Nanobody substitutions against a putative pre-16S rRNA nuclease

The target was a putative pre-16S rRNA nuclease from Clostridia. Its binding site combined a loop bearing leucine and tryptophan, the adjoining strand, and a helical surface with both nonpolar and acidic side chains.

Target sequence: MRILGLDIGEKRIGIALSDPLGWTAQSLKTLERRGIKSDLMEIIKIINEHNIEKIVVGLPKNMNGSLGPASEKVMRFCEKLKEKTDKEIVFEDERLTTMQAERILIDADMSRKKRKGVIDSVAATFILQSYLDRNRKI

Starting nanobody, numbered sequentially along the chain: ELQLVESGGGLVQAGGSLTVSCAASGRGFRIYIMGWSRQAPGKERELVAVIDGDGRSKYADTVKGRFTISRDNAKNTLYLQMNSLKPEDTAMYYCAAALRGVGGFNYWGQGTQVTVSG

The two are predicted to dock like this:
Amino acid sequence: MRILGLDIGEKRIGIALSDPLGWTAQSLKTLERRGIKSDLMEIIKIINEHNIEKIVVGLPKNMNGSLGPASEKVMRFCEKLKEKTDKEIVFEDERLTTMQAERILIDADMSRKKRKGVIDSVAATFILQSYLDRNRKI
Amino acid sequence: ELQLVESGGGLVQAGGSLTVSCAASGRGFRIYIMGWSRQAPGKERELVAVIDGDGRSKYADTVKGRFTISRDNAKNTLYLQMNSLKPEDTAMYYCAAALRGVGGFNYWGQGTQVTVSG
């Protein structure tokens, strides 16, 4: 029983999956966007393959907390996704900055080269991890 | 970067107890989510226990009530106390570490063998 994390971008959708115990987020894949119908079909396939119970979607709010055009595009995508699945969709605020993510990696004594490679690929995993941290069940 | 070395495996009678340990070297032990996975011959790895830096833990149903995960952040050491051992607990036990938000358990030890004879 897994939780799916989505980072819905203009060209790509980052996809992350929780571990079987629900404590860590791991990267699953990056989906190249080919149009709303095709994108939704791929996400539904993943939902079924991994027995997803819940979908966490990043919401790219402005730093003052307001919604902008990017957030509106994400919400429109999710309205279409709701038409195709009965799985719960929840939003996670994406205001964790690249600086905050890099600070976590620096605190782990990760080299600059490795940090750069990791940061480029982890938006979906940070989104899902933030949700897991706040909503941990015993 | 974090390196992990397990110890304490061995042969034990069914119903017995055993503690395995994992020594971590590298910086930042306390910021890692730590875990124990096991793999029996011919089977997939099973994540059996996880513990965060604050000591909160969770267990797979297959070991709940019998196994206890713990960590000592001052000594950079992870433990798994295994009680009421069964032959099906026979496996290679791996220490694992996950940096929060970075893609799951990416750091692994070499494993320590636990064999439960019945």

All structures were predicted, and every statement about binding rests on a computed assessment of them rather than on measurement.

In the starting model, the binder's CDR2 and framework Leu47 covered the target loop around Leu21 and Trp23. CDR3 ran past target Thr24 and Ala25 and reached the helices, while CDR1 lay against target residues 107 to 109. Each mutant was made from and compared with the reference, meaning the best design so far.

The predicted outcome of asparagine in place of Arg27 was no real change in binding. This CDR1 arginine had formed a salt bridge with target Asp109, and asparagine made a hydrogen bond to the same residue. A neutral polar contact apparently served about as well as a charged one. The starting design remained the reference.

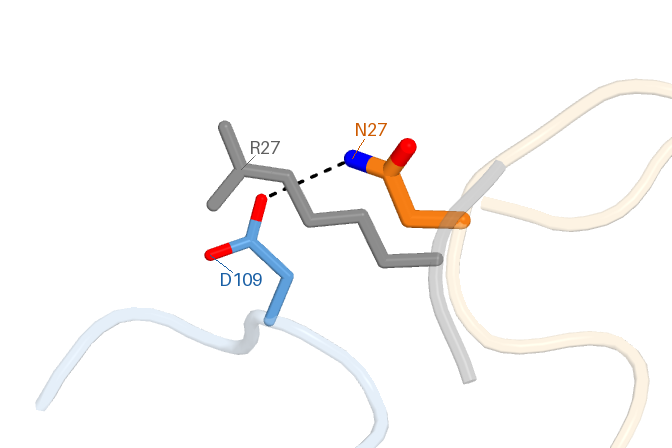
Asparagine in place of Arg27 near target Asp109, with the old side chain in gray, the new one in orange and target residues in blue. Throughout, dashed lines are the polar contacts of just the one model drawn; the text follows the consensus of the predictions, so the two can differ.

Against the target, the mutant with serine in place of Arg30, threonine in place of Ser57 and serine in place of Asn106 was predicted to perform worse than the reference. Of these positions, one in each CDR, only Ser57 had even grazed the target, at Trp23. The mutant could not be placed reliably, and the old contacts did not explain the loss.

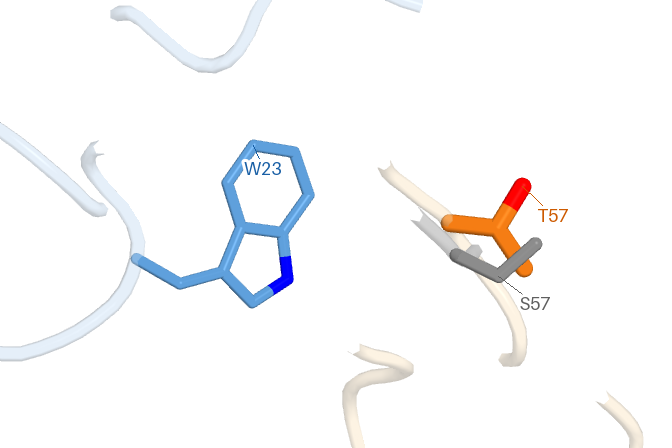
Threonine in place of Ser57, beside target Trp23.

Aspartate in place of Gly28, with threonine in place of both Val50 and Ser57, greatly weakened predicted binding. Gly28 in CDR1 had only brushed target Asp107, whereas Val50 in CDR2 had rested against target Leu21 and Trp23. A hydroxyl may have suited that nonpolar patch poorly, but no dependable complex emerged and no substitution could be singled out.

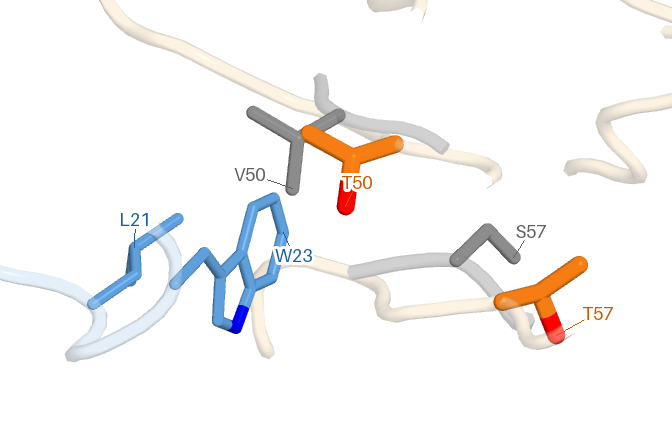
Threonine in place of Val50 and of Ser57, with target Leu21 and Trp23.

Given valine in place of Tyr107, the binder was expected to bind no differently. Neither side chain kept a lasting contact with the target from this position at the end of CDR3, which suggested that the ring contributed little to the interface. The reference kept its tyrosine.

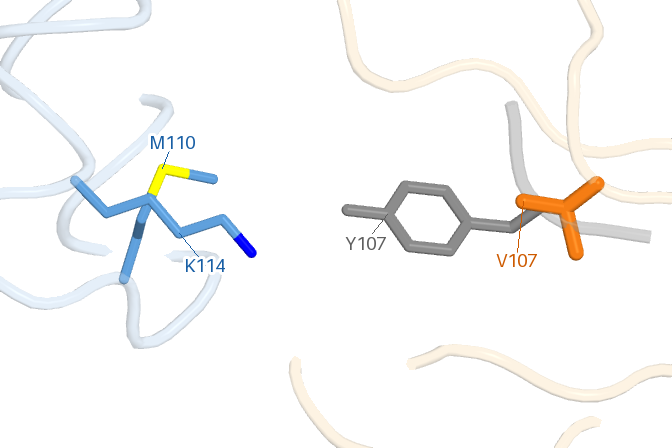
Valine in place of Tyr107, with target Met110 and Lys114.

The computed outcome of asparagine in place of Arg100, tyrosine in place of Gly103 and alanine in place of Phe105 was a large loss of binding. In the reference CDR3, Arg100 had lain against target Gln129 and paired with Asp133, Gly103 had skimmed target Ala25 and Gln26, and Phe105 had covered target Thr24. The mutant's position was uncertain, and the lost charge, the added bulk or the missing ring could each have contributed.

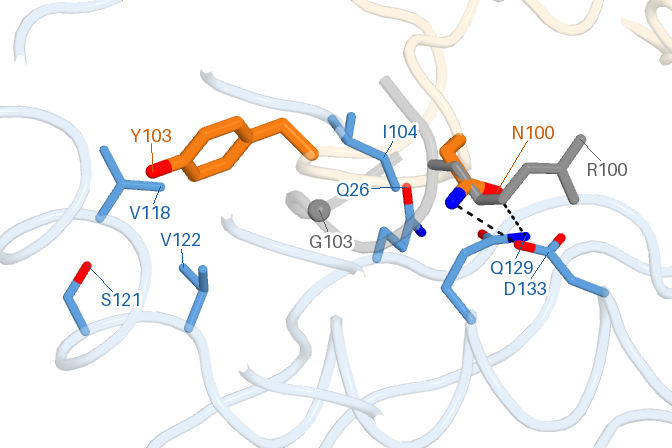
Asparagine in place of Arg100 and tyrosine in place of Gly103, with target residues including Gln26, Gln129 and Asp133.

The form with isoleucine in place of Leu99 performed worse than the reference in the prediction. This CDR3 leucine had nestled against Ile104 and Ala108 on a target helix, and the mutant gave no trustworthy arrangement to compare. Isoleucine is similarly nonpolar but branches closer to the backbone, so shape probably mattered here.

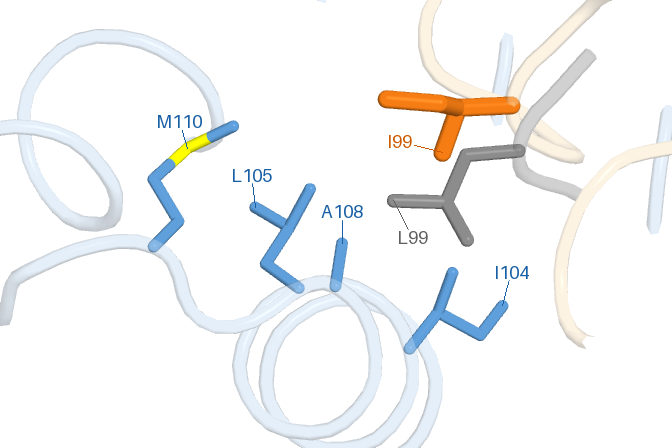
Isoleucine in place of Leu99, with target Ile104, Leu105, Ala108 and Met110.

Leucine in place of Ile33, tyrosine in place of Gly104 and aspartate in place of Tyr107 together weakened modelled binding. Leu33 preserved the CDR1 contact with target Thr24, and binder position 107 still had no steady partner. The new CDR3 tyrosine leaned on target Gln26, but the glycine's backbone hydrogen bond to target Ala25 disappeared, as did the contact of binder Phe105 with target Thr24. Disturbed pairing with the strand was a plausible cause, though this mutant did not isolate it.

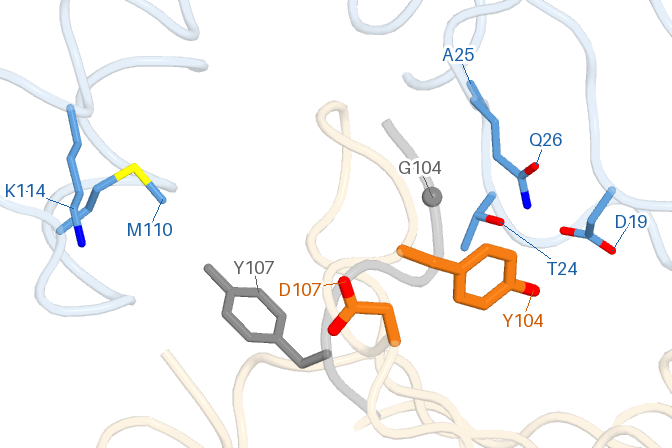
Tyrosine in place of Gly104 and aspartate in place of Tyr107, with target residues including Thr24, Ala25 and Gln26.

With tyrosine in place of Arg56, the binder was predicted to bind the target worse. This CDR2 arginine had sat near target Arg136, so removing its positive charge might have relieved a repulsion. The mutant had no well-defined placement, however, and the contacts left the loss unexplained.

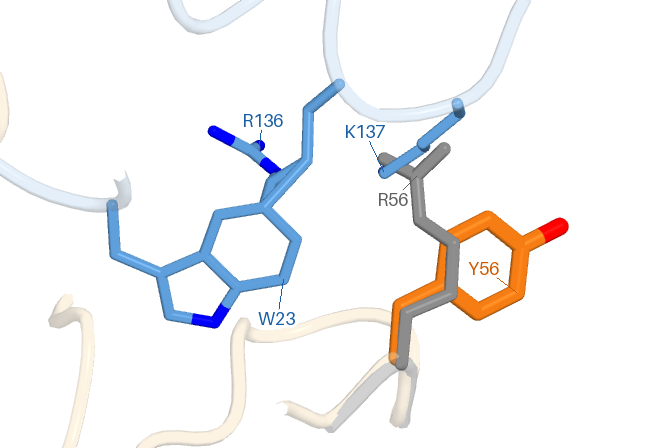
Tyrosine in place of Arg56, with target Trp23, Arg136 and Lys137.

The outcome of asparagine in place of Arg56, threonine in place of Ser57 and serine in place of Asn106 was a predicted loss of binding. Asn56 and Thr57 made only glancing contact with target Trp23, and binder position 106 remained uninvolved. Removing the charge near target Arg136 again brought no benefit, although the other two substitutions had also appeared in an earlier weakened mutant and may have shared the responsibility.

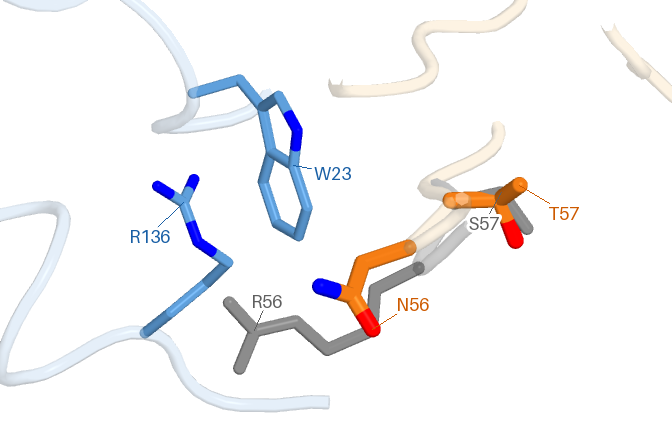
Asparagine in place of Arg56 and threonine in place of Ser57, with target Trp23 and Arg136.

Against the target, the mutant with glutamine in place of Gly101 was computed to perform far worse than the reference. The backbone of this CDR3 glycine had hydrogen-bonded to target Thr125, and the mutant could not be positioned with confidence. Glycine permits close approaches and backbone turns that other residues resist, and the loop may have depended on either.

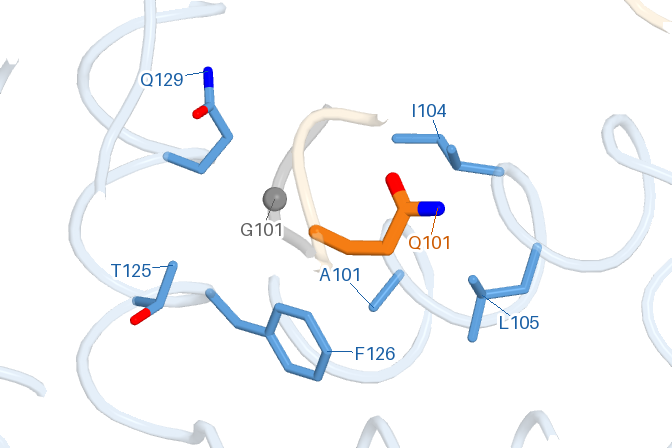
Glutamine in place of Gly101, with target residues including Ile104, Thr125, Phe126 and Gln129.

Phenylalanine in place of Gly104 sharply weakened predicted binding. The glycine had bonded backbone to backbone with target Ala25, and no reliable bound structure was found without it. Together with the earlier tyrosine mutant, this suggested that an aromatic side chain here hindered the close approach of CDR3 to the strand.

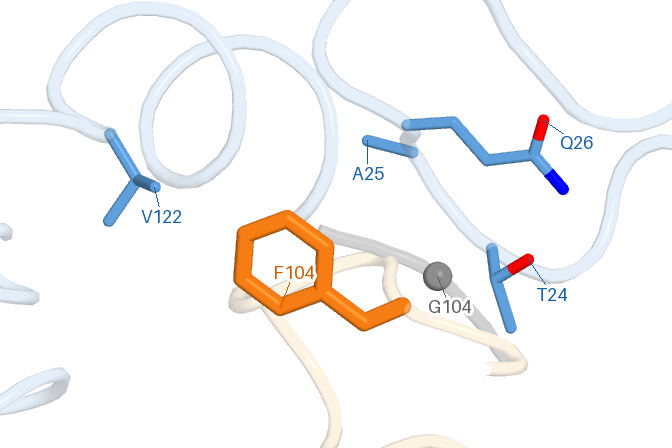
Phenylalanine in place of Gly104, with target Thr24, Ala25, Gln26 and Val122.

Given asparagine in place of Gly103, the binder was expected to bind the target better. Like the glycine, asparagine touched target Ala25 and Gln26 only lightly, and elsewhere in CDR3 the hydrogen bond from Gly101 to target Thr125 was lost. These contacts did not account for the gain. The mutant became the new reference.

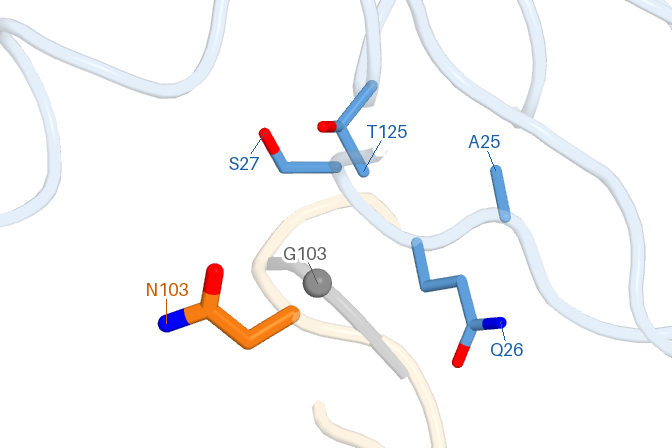
Asparagine in place of Gly103, with target Ala25, Gln26, Ser27 and Thr125.

The modelled outcome of tryptophan in place of Leu99, isoleucine in place of Val102 and glycine back in place of Asn103 was a gain in binding. Trp99 took over the leucine's contacts with target Ile104 and Ala108. Whereas Val102 had met target Val118, Ile102 settled against target Ile104, Phe126 and Gln129. Binder Gly101 and Gly103 both gained backbone hydrogen bonds with target Ala25.

In CDR1, meanwhile, Arg27 lost its salt bridge to target Asp109, and Ile31 left target Asp107 and Ala108. Closer strand pairing and larger nonpolar groups against the helices seemed to outweigh those losses, though the credit could not be divided from this mutant alone. All three substitutions were carried forward into the reference.

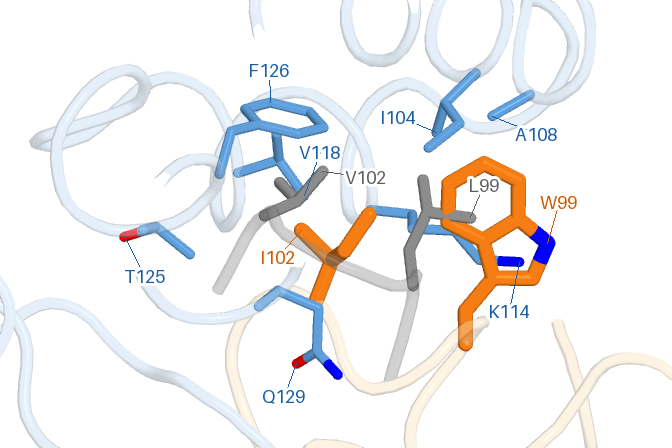
Tryptophan in place of Leu99 and isoleucine in place of Val102, with target residues including Ile104, Ala108, Val118, Phe126 and Gln129.

The form with arginine in place of Ile102 was predicted to perform far worse than this reference. Isoleucine had occupied the largely nonpolar patch formed by target Ile104, Phe126 and Gln129. A long, charged side chain was probably hard to accommodate there, although the mutant's model was too uncertain to show where it went.

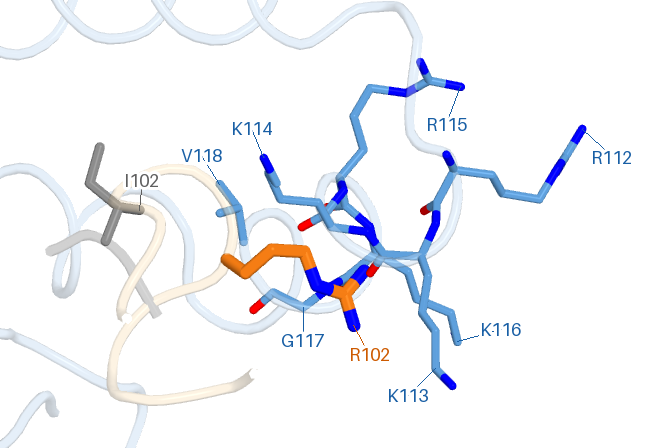
Arginine in place of Ile102, laid onto the earlier design's pose, with target residues Arg112 through Val118.

Leucine in place of Trp99 greatly weakened computed binding. Leucine still reached target Ile104 and Ala108, and binder Arg27 and Ile31 regained contact with target residues 107 to 109. However, binder Gly101 lost its backbone bond to target Ala25, and Ile102 parted from target Ile104 and Gln129. This reversal isolated the importance of tryptophan alongside Ile102, and suggested that the large ring helped hold the rest of CDR3 in position. Trp99 was retained.

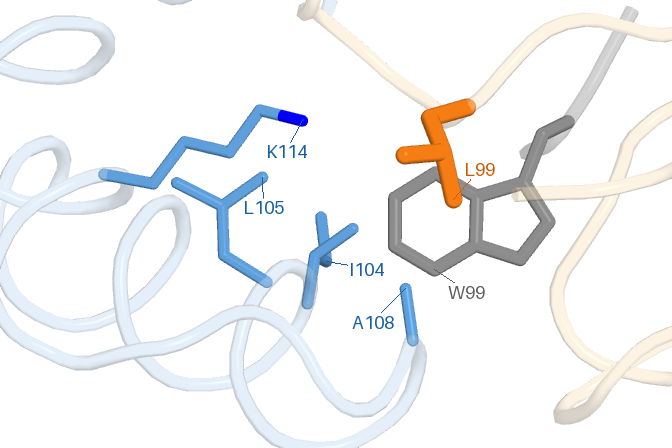
Leucine in place of Trp99, with target Ile104, Leu105, Ala108 and Lys114.

With methionine in place of Gly101, the binder was expected to bind far worse. In the reference this glycine had paired with the backbone of target Ala25, and the mutant yielded no convincing complex. Polar glutamine and nonpolar methionine had now both fared badly here, pointing to a need for glycine's small size or flexibility.

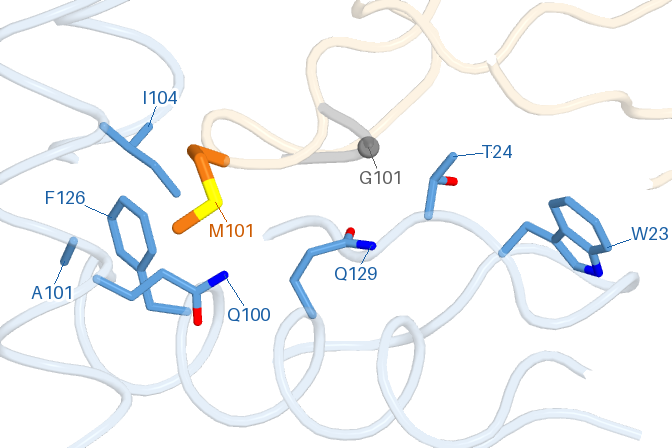
Methionine in place of Gly101, laid onto the earlier design's pose, with target residues including Trp23, Thr24, Ile104 and Phe126.

The best design overall differed from the start only by tryptophan in place of Leu99 and isoleucine in place of Val102. Its predicted binding was far better than that of the starting nanobody, and its interface was modelled with moderate confidence.

Final sequence: ELQLVESGGGLVQAGGSLTVSCAASGRGFRIYIMGWSRQAPGKERELVAVIDGDGRSKYADTVKGRFTISRDNAKNTLYLQMNSLKPEDTAMYYCAAAWRGIGGFNYWGQGTQVTVSG

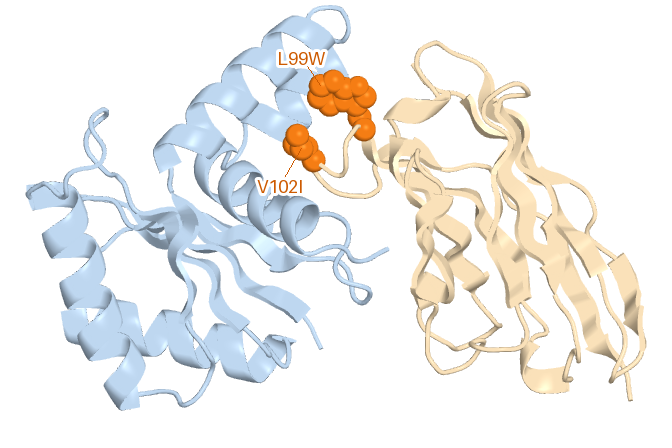
The whole final complex, with the target in pale blue, the binder in pale orange and the side chains that differ from the start as orange spheres.

Overall, the predictions favored a CDR3 that combined nonpolar packing on the helices with backbone pairing along the strand. That meant tryptophan at binder position 99 against target Ile104 and Ala108, and isoleucine at 102 against target Ile104, Phe126 and Gln129. Glycines at 101, 103 and 104 bonded to the backbone of target Ala25, although asparagine at 103 had been preferred in the starting background. In the final model, binder Arg100 paired with target Asp107, and binder Ile33, Ala98 and Phe105 gathered around target Thr24. Binder Leu47, Val50 and Lys58 covered the target's Leu21 and Trp23 patch, while binder Asp52 formed a salt bridge with target Arg136.

The predictions argued against larger side chains at binder position 101, aromatic rings at 104, arginine at 102, and leucine or isoleucine instead of tryptophan at 99. They also favored keeping Arg56 despite the like charge nearby. Val50, Arg100 and Phe105 appeared worth preserving, though they were changed only in combined mutants. Asparagine at 27 and valine at 107 were tolerated in the starting design but offered no predicted gain.